# Mutations in an antibody Fv modelled against a DUF3303 domain-containing protein

The starting design is an antibody Fv directed at a DUF3303 domain-containing protein from Pseudomonadota. None of the binders described here has been made or assayed, and all structures and binding effects are computed.

Target: MYFFAEHRHTGATCFSKDESKTVLFDNLITEANEHGVKIHQFLKCAPEHRFFFVLEAEDYQAIHNFFQQVFTLGDIEIVPAISAL

Starting design: VH: DVQLQESGPSLVKPSQTLSLTCSVTGDIFRYLSWSWIRKFPGNRLEYMGFVNYDGSTLYNPSLKSRISITRDTSKNQYYLDLNSVTTEDTATYYCANGGLRYWGQGTLVTVSA VL: DIVLTQSPATLSVTPGNSVSLSCRASQSVDNLLHWYQQKSHESPRLLIKYATQLKSGIPSRFSGSGSGTDFTLSINSVETEDFGMYFCQQSEEGVVTFGGGTKLEIK

Residues are numbered sequentially along each chain, rather than by an antibody numbering scheme. The Fv sits over the target's helical stretch from E19 to E34. At one end, heavy-chain Y47, F50 and L58 and light-chain V96 surround target E19, while CDR-H2 hydrogen-bonds to loop residue S16. In the middle, heavy-chain S33 hydrogen-bonds to target D26. At the other end, heavy-chain R101 and light-chain K49 and K55 form salt bridges with the target's acidic pair, E31 and E34. Heavy-chain Y31 and Y53 reach K44 on a target strand.

Each design is built on, and compared with, the best so far, called the incumbent.

## Heavy-chain S35P + F50R

With S35P + F50R, predicted affinity decreases. The variant has no reliable pose, so its contacts are unknown. In the incumbent, CDR-H1 S35 only grazes target E19, while CDR-H2 F50 rests against E19 and T22. Arginine could in principle pair with glutamate, but it gives up the ring's broad surface, and proline may distort the backbone. Both mutations are discarded.

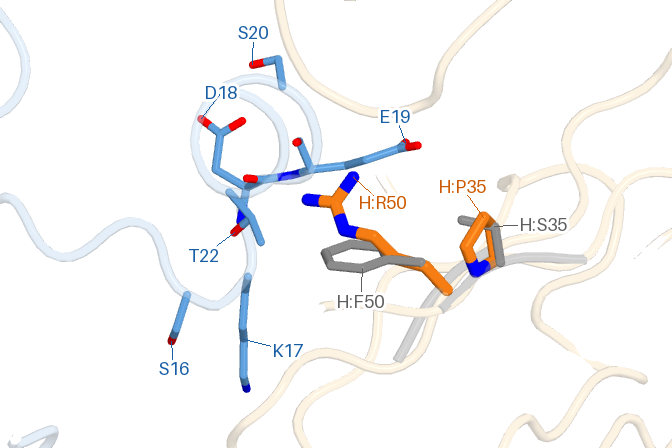
Heavy-chain F50R and S35P are laid onto the earlier pose near target E19 and T22, with old side chains in gray, new ones in orange and target residues in blue. Only one of the repeated predictions is pictured each time, with dashes for its possible hydrogen bonds; the text goes by what most predictions agree on, which may be fewer bonds.

## Heavy-chain R101Y + light-chain V96F

R101Y + V96F is predicted to bind far better and becomes the incumbent. In CDR-H3, Y101 trades the salt bridge with target E31 for a hydrogen bond to it, and lies against N27, T30 and E31. In CDR-L3, F96 keeps the backbone hydrogen bond and packing at target E19 and extends to S20 and V23. Both rings cover more of the helix, which plausibly outweighs the lost charge pair, although their contributions cannot be separated.

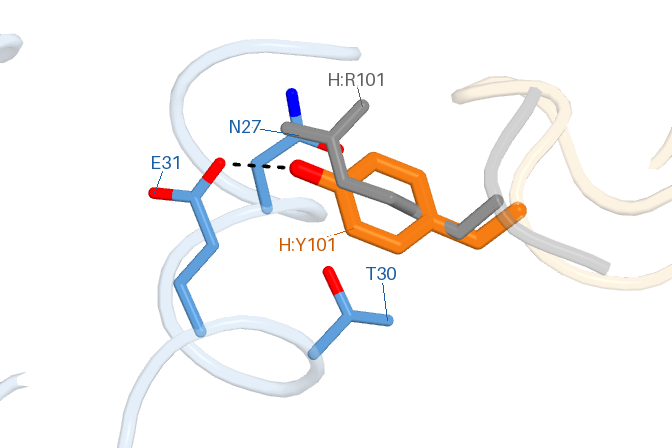
Heavy-chain R101Y is shown with target N27, T30 and E31.

## Heavy-chain N52D + light-chain G94L

N52D + G94L underperforms in silico and is dropped. CDR-H2 N52 hydrogen-bonds to target T22 and the S16 backbone, whereas D52 puts a negative charge near E19 and D26, a likely source of repulsion. CDR-L3 L94 packs against target E19 and S20, which glycine only brushes, and makes a backbone hydrogen bond with S16. However, the pose shifts, and heavy-chain Y31 loses its hold on target I29 and K44.

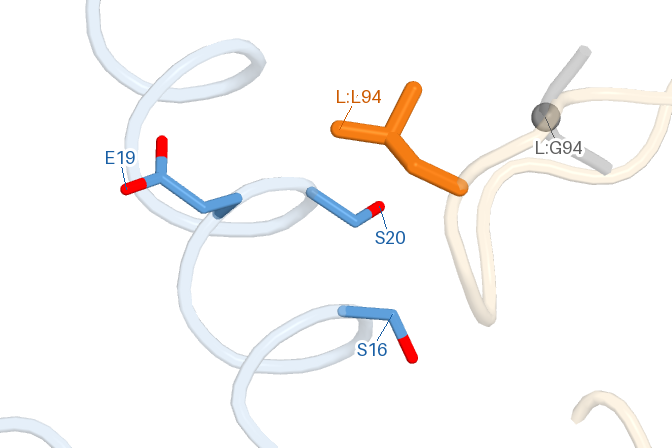
Light-chain G94L is shown with target S16, E19 and S20.

## Heavy-chain S56A + Y101D

Predicted affinity is much lower for S56A + Y101D, and the incumbent stands. No dependable pose emerges. Alanine lacks the hydroxyl with which CDR-H2 S56 hydrogen-bonds to target S16. Aspartate removes the ring covering target N27, T30 and E31 and brings an acid toward that glutamate. This design alone cannot show which change matters.

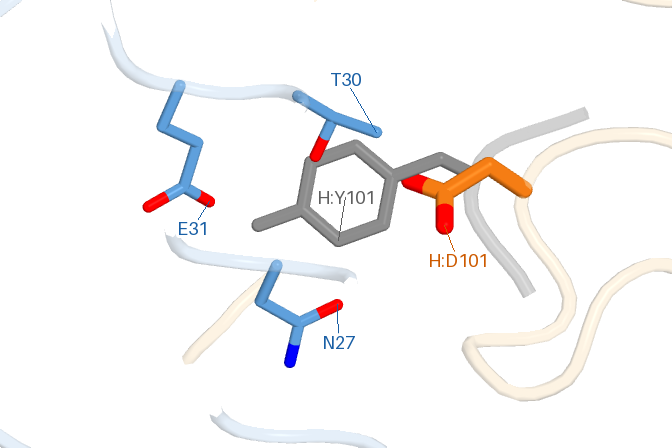
Heavy-chain Y101D is shown with target N27, T30 and E31.

## Heavy-chain G98D + Y102S

G98D + Y102S is computed to be strongly unfavorable and is not kept. Its placement on the target is uncertain. In the incumbent's CDR-H3, G98 just reaches target V23 and Y102 lies against T30. An aspartate may be poorly accommodated beside a hydrophobic valine on an acidic helix, and serine is too small to replace the ring.

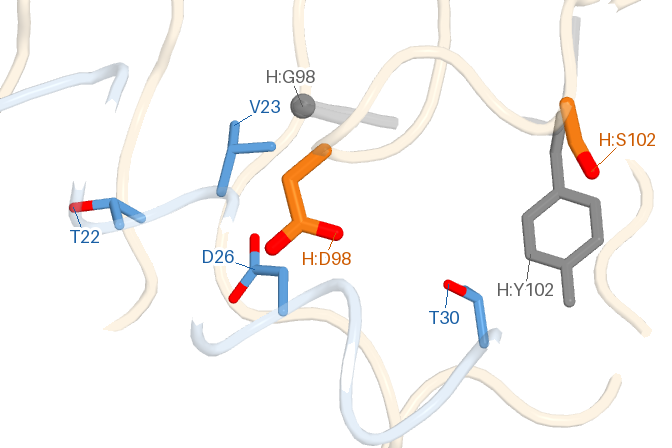
Heavy-chain G98D and Y102S are laid onto the earlier pose near target T22, V23, D26 and T30.

## Heavy-chain L58G + light-chain L32F

With L58G + L32F, predicted affinity increases, and both mutations are carried forward. CDR-L1 F32 reaches target L24, a hydrophobic partner, where leucine has no steady contact. CDR-H2 G58 gives up packing on target E19, but nearby heavy-chain F50 gains K17 and D18, perhaps because it has more room. The gain comes despite heavy-chain Y47 and light-chain F96 losing their hydrogen bonds to E19.

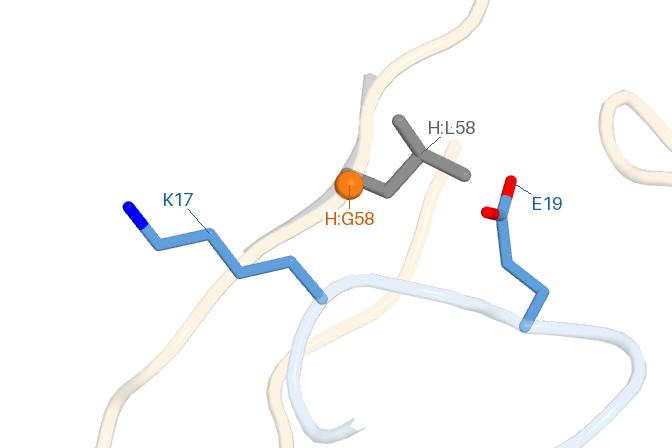
Heavy-chain L58G is shown with target K17 and E19.

## Light-chain E92N + V95P

E92N + V95P outperforms the incumbent in silico and replaces it. Direct contacts do not explain this: before and after, these CDR-L3 positions only skim target S20 and E19, respectively. Elsewhere, heavy-chain Y31 regains its packing on target I29. Removing a negative charge near an acidic surface may help, as may stiffening the loop with proline.

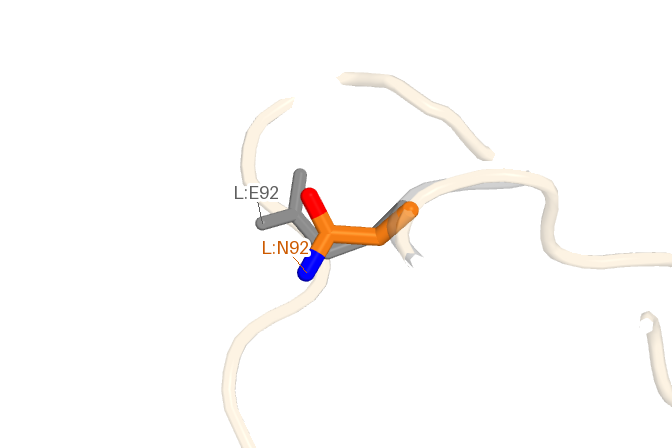
Light-chain E92N is shown, with no target residue close enough to be drawn.

## Heavy-chain T57S + light-chain G94T

T57S + G94T is predicted to bind much worse and is rejected. CDR-H2 position 57 loses only a marginal contact with target K17, and CDR-L3 T94 gains packing on E19. Farther away, heavy-chain Y31 releases target I29 and K44, and heavy-chain F50 leaves D18. The Y31 losses echo the G94L design, suggesting that a side chain at light-chain 94 disturbs how the Fv sits.

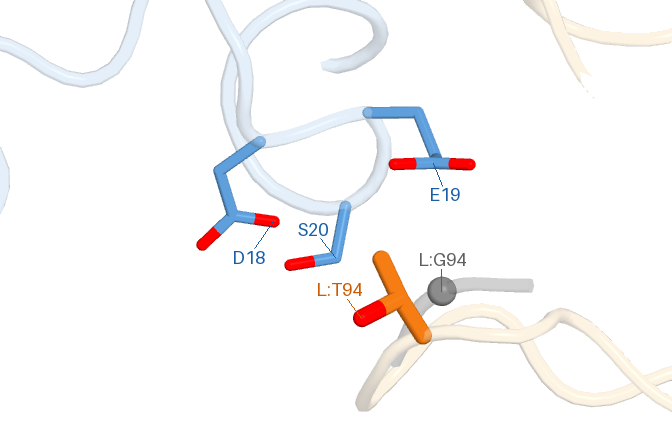
Light-chain G94T is shown with target D18, E19 and S20.

## Light-chain G94Y + F96L

Predicted affinity decreases sharply with G94Y + F96L, leaving the incumbent in place. Y94 leans on target E19, but L96 keeps none of the phenylalanine's steady contacts with E19, S20 and V23. Heavy-chain F50 also loses target D18 and T22, and heavy-chain Y31 loses its bond to K44. A ring at position 94 does not appear to substitute for one at 96.

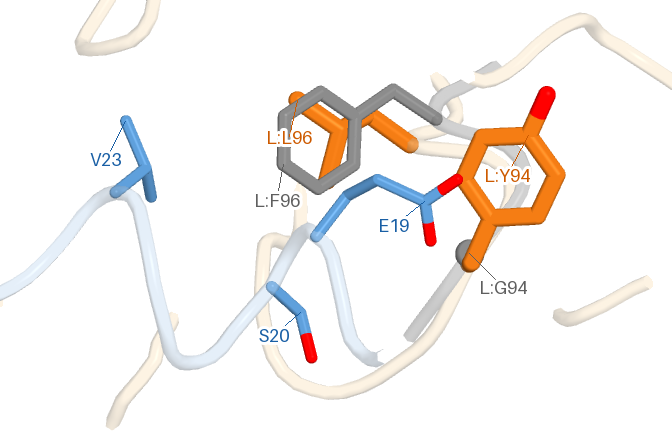
Light-chain F96L and G94Y are shown with target E19, S20 and V23.

## Heavy-chain Y53H + G99I

Y53H + G99I is computed to be unfavorable, and neither mutation is retained. CDR-H2 Y53 spans target K44, A46 and F51, whereas the smaller histidine keeps only K44. CDR-H3 I99 packs against target V23 and T30, where glycine merely grazes V23 and N27. Reduced coverage at 53 or strain from a β-branched residue in the loop could be responsible.

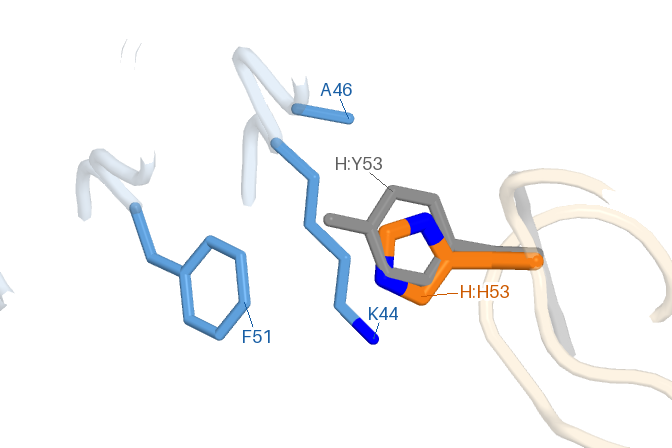
Heavy-chain Y53H is shown with target K44, A46 and F51.

## Heavy-chain I28L + Y101D

Predicted affinity is essentially unchanged by I28L + Y101D, so the incumbent stays. CDR-H1 L28 settles against target I29, which isoleucine scarcely reaches. D101 loses the tyrosine's packing and its hydrogen bond to target E31, and heavy-chain Y102 slips off T30. The leucine may compensate, but Y101D is evidently tolerable in this background. The earlier S56A + Y101D result therefore cannot be assigned to the aspartate alone.

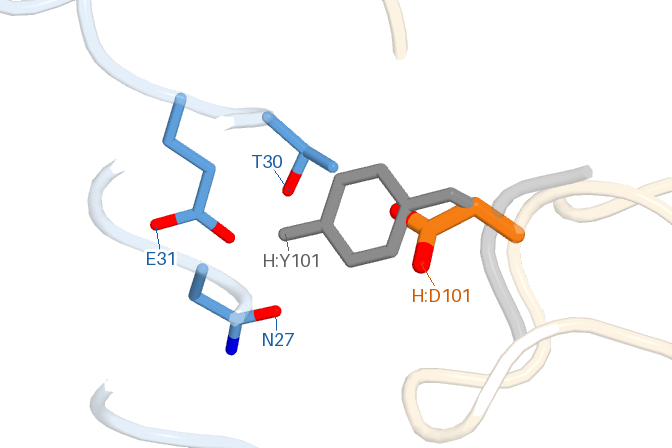
Heavy-chain Y101D is shown with target N27, T30 and E31.

## Heavy-chain L32F + Y53S

L32F + Y53S performs about as well as the incumbent in silico and is not adopted. CDR-H1 F32 keeps target D26 and I29 and adds T30, while S53 retains only a faint contact with K44. Light-chain Y50 also picks up target E31. Gains on the helix may offset the loss on the strand, and a ring at 53 appears not to be indispensable.

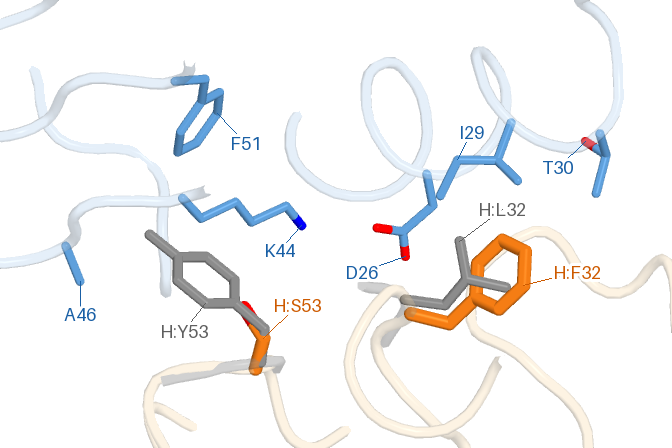
Heavy-chain L32F and Y53S are shown with target D26, I29, T30, K44, A46 and F51.

## Heavy-chain D54I + Y102N

For D54I + Y102N, predicted affinity is far lower, and the pair is discarded. CDR-H2 I54 touches target S16 but cannot reproduce the aspartate's hydrogen bond to its polar partner. N102 has no steady contact in place of the tyrosine's packing on target T30. CDR-H1 contacts also rearrange, with heavy-chain L32 leaving target D26 and I29, so the damage may extend beyond the mutated sites.

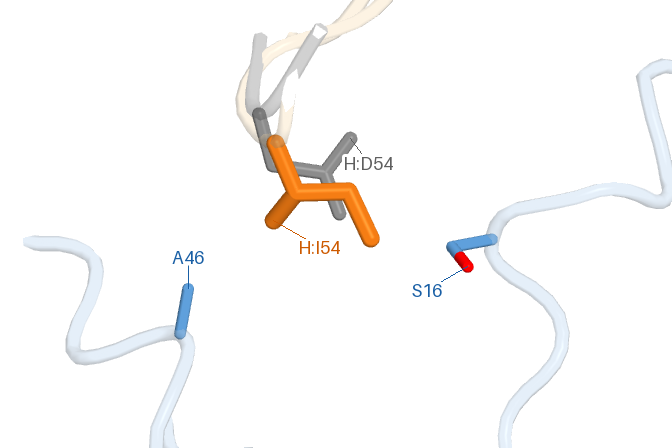
Heavy-chain D54I is shown with target S16 and A46.

## Heavy-chain I28M + S33L

I28M + S33L is computed to be roughly neutral, and the incumbent remains. M28 loses a marginal contact with target I29. L33 gives up the hydroxyl's hydrogen bond to target D26, keeps the backbone one, and packs against E19, T22 and V23. The bond to target K44 passes from heavy-chain Y31 to F29. Added hydrophobic surface seems to balance the lost polar contact.

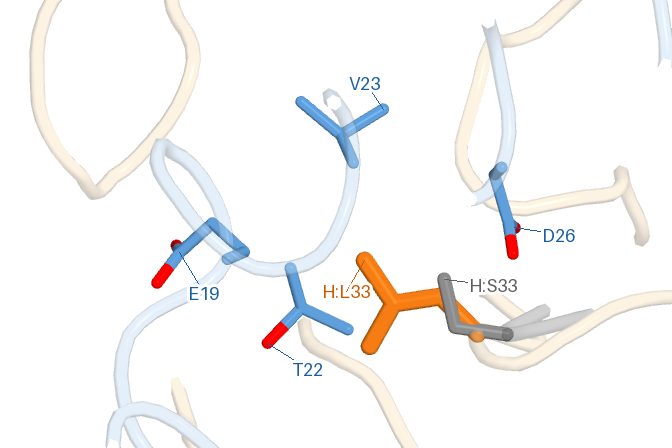
Heavy-chain S33L is shown with target E19, T22, V23 and D26.

## Heavy-chain F50G + Y102V

F50G + Y102V underperforms by a wide margin in silico and is dropped. Glycine abandons the ring's contacts with target K17, D18, E19 and T22, and valine makes no steady contact with T30. Heavy-chain N52 and S56 also lose hydrogen bonds to target T22 and S16, respectively, suggesting that F50 helps seat CDR-H2.

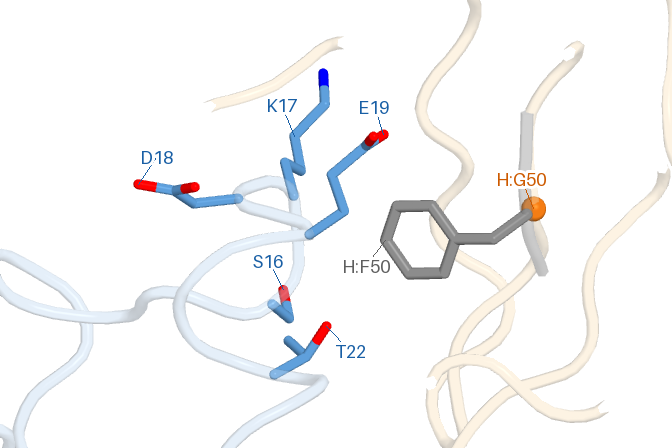
Heavy-chain F50G is shown with target S16, K17, D18, E19 and T22.

## Heavy-chain G99L + light-chain Y50N

G99L + Y50N is predicted to bind about as well as the incumbent, which is retained. L99 lies along target V23, D26, N27 and T30, although heavy-chain Y102 loses T30. In CDR-L2, the shorter N50 forfeits the tyrosine's hydrogen bonds to target N27 and Q69. These changes may cancel. Position 99 can accept a side chain, so bulk alone is unlikely to explain the Y53H + G99I result.

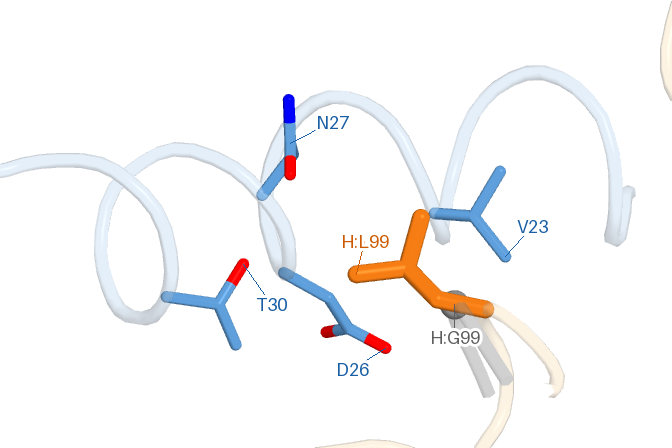
Heavy-chain G99L is shown with target V23, D26, N27 and T30.

## The best design and what the target favors

The best design carries heavy-chain L58G + R101Y and light-chain L32F + E92N + V95P + V96F. Its predicted affinity is much higher than that of the starting design, and its interface is modelled with moderate confidence.

Final design: VH: DVQLQESGPSLVKPSQTLSLTCSVTGDIFRYLSWSWIRKFPGNRLEYMGFVNYDGSTGYNPSLKSRISITRDTSKNQYYLDLNSVTTEDTATYYCANGGLYYWGQGTLVTVSA VL: DIVLTQSPATLSVTPGNSVSLSCRASQSVDNFLHWYQQKSHESPRLLIKYATQLKSGIPSRFSGSGSGTDFTLSINSVETEDFGMYFCQQSNEGPFTFGGGTKLEIK

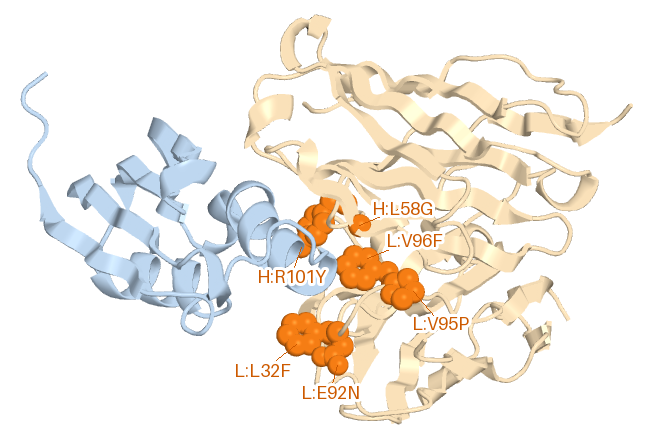
The whole final complex is shown with the target in pale blue, the binder in pale orange and side chains that differ from the start as orange spheres.

The predictions favor aromatic coverage of the target helix, with heavy-chain F50 and light-chain F96 around E19 and heavy-chain Y101 and Y102 around T30. Every design replacing F50, F96 or Y102 is predicted to bind worse, although each includes a second mutation. Y102 stays favored even though its T30 contact can lapse without a net penalty, whereas Y101 itself can be exchanged in at least one background.

Polar side chains at heavy-chain N52, D54 and S56 suit target S16 and T22, and light-chain K49 supplies positive charge for E31 and E34. CDR-H1 contributes hydrophobic packing on target I29 and backbone hydrogen bonds to D26 and K44. Heavy-chain 28, 32, 33, 53 and 99 and light-chain 50 allow some substitutions with little predicted net effect.

The predictions also favor keeping glycine at light-chain 94 and avoiding new acids near target E19 and D26. Added contacts are not sufficient in themselves, since several designs gain packing locally, lose contacts elsewhere and have lower predicted affinity.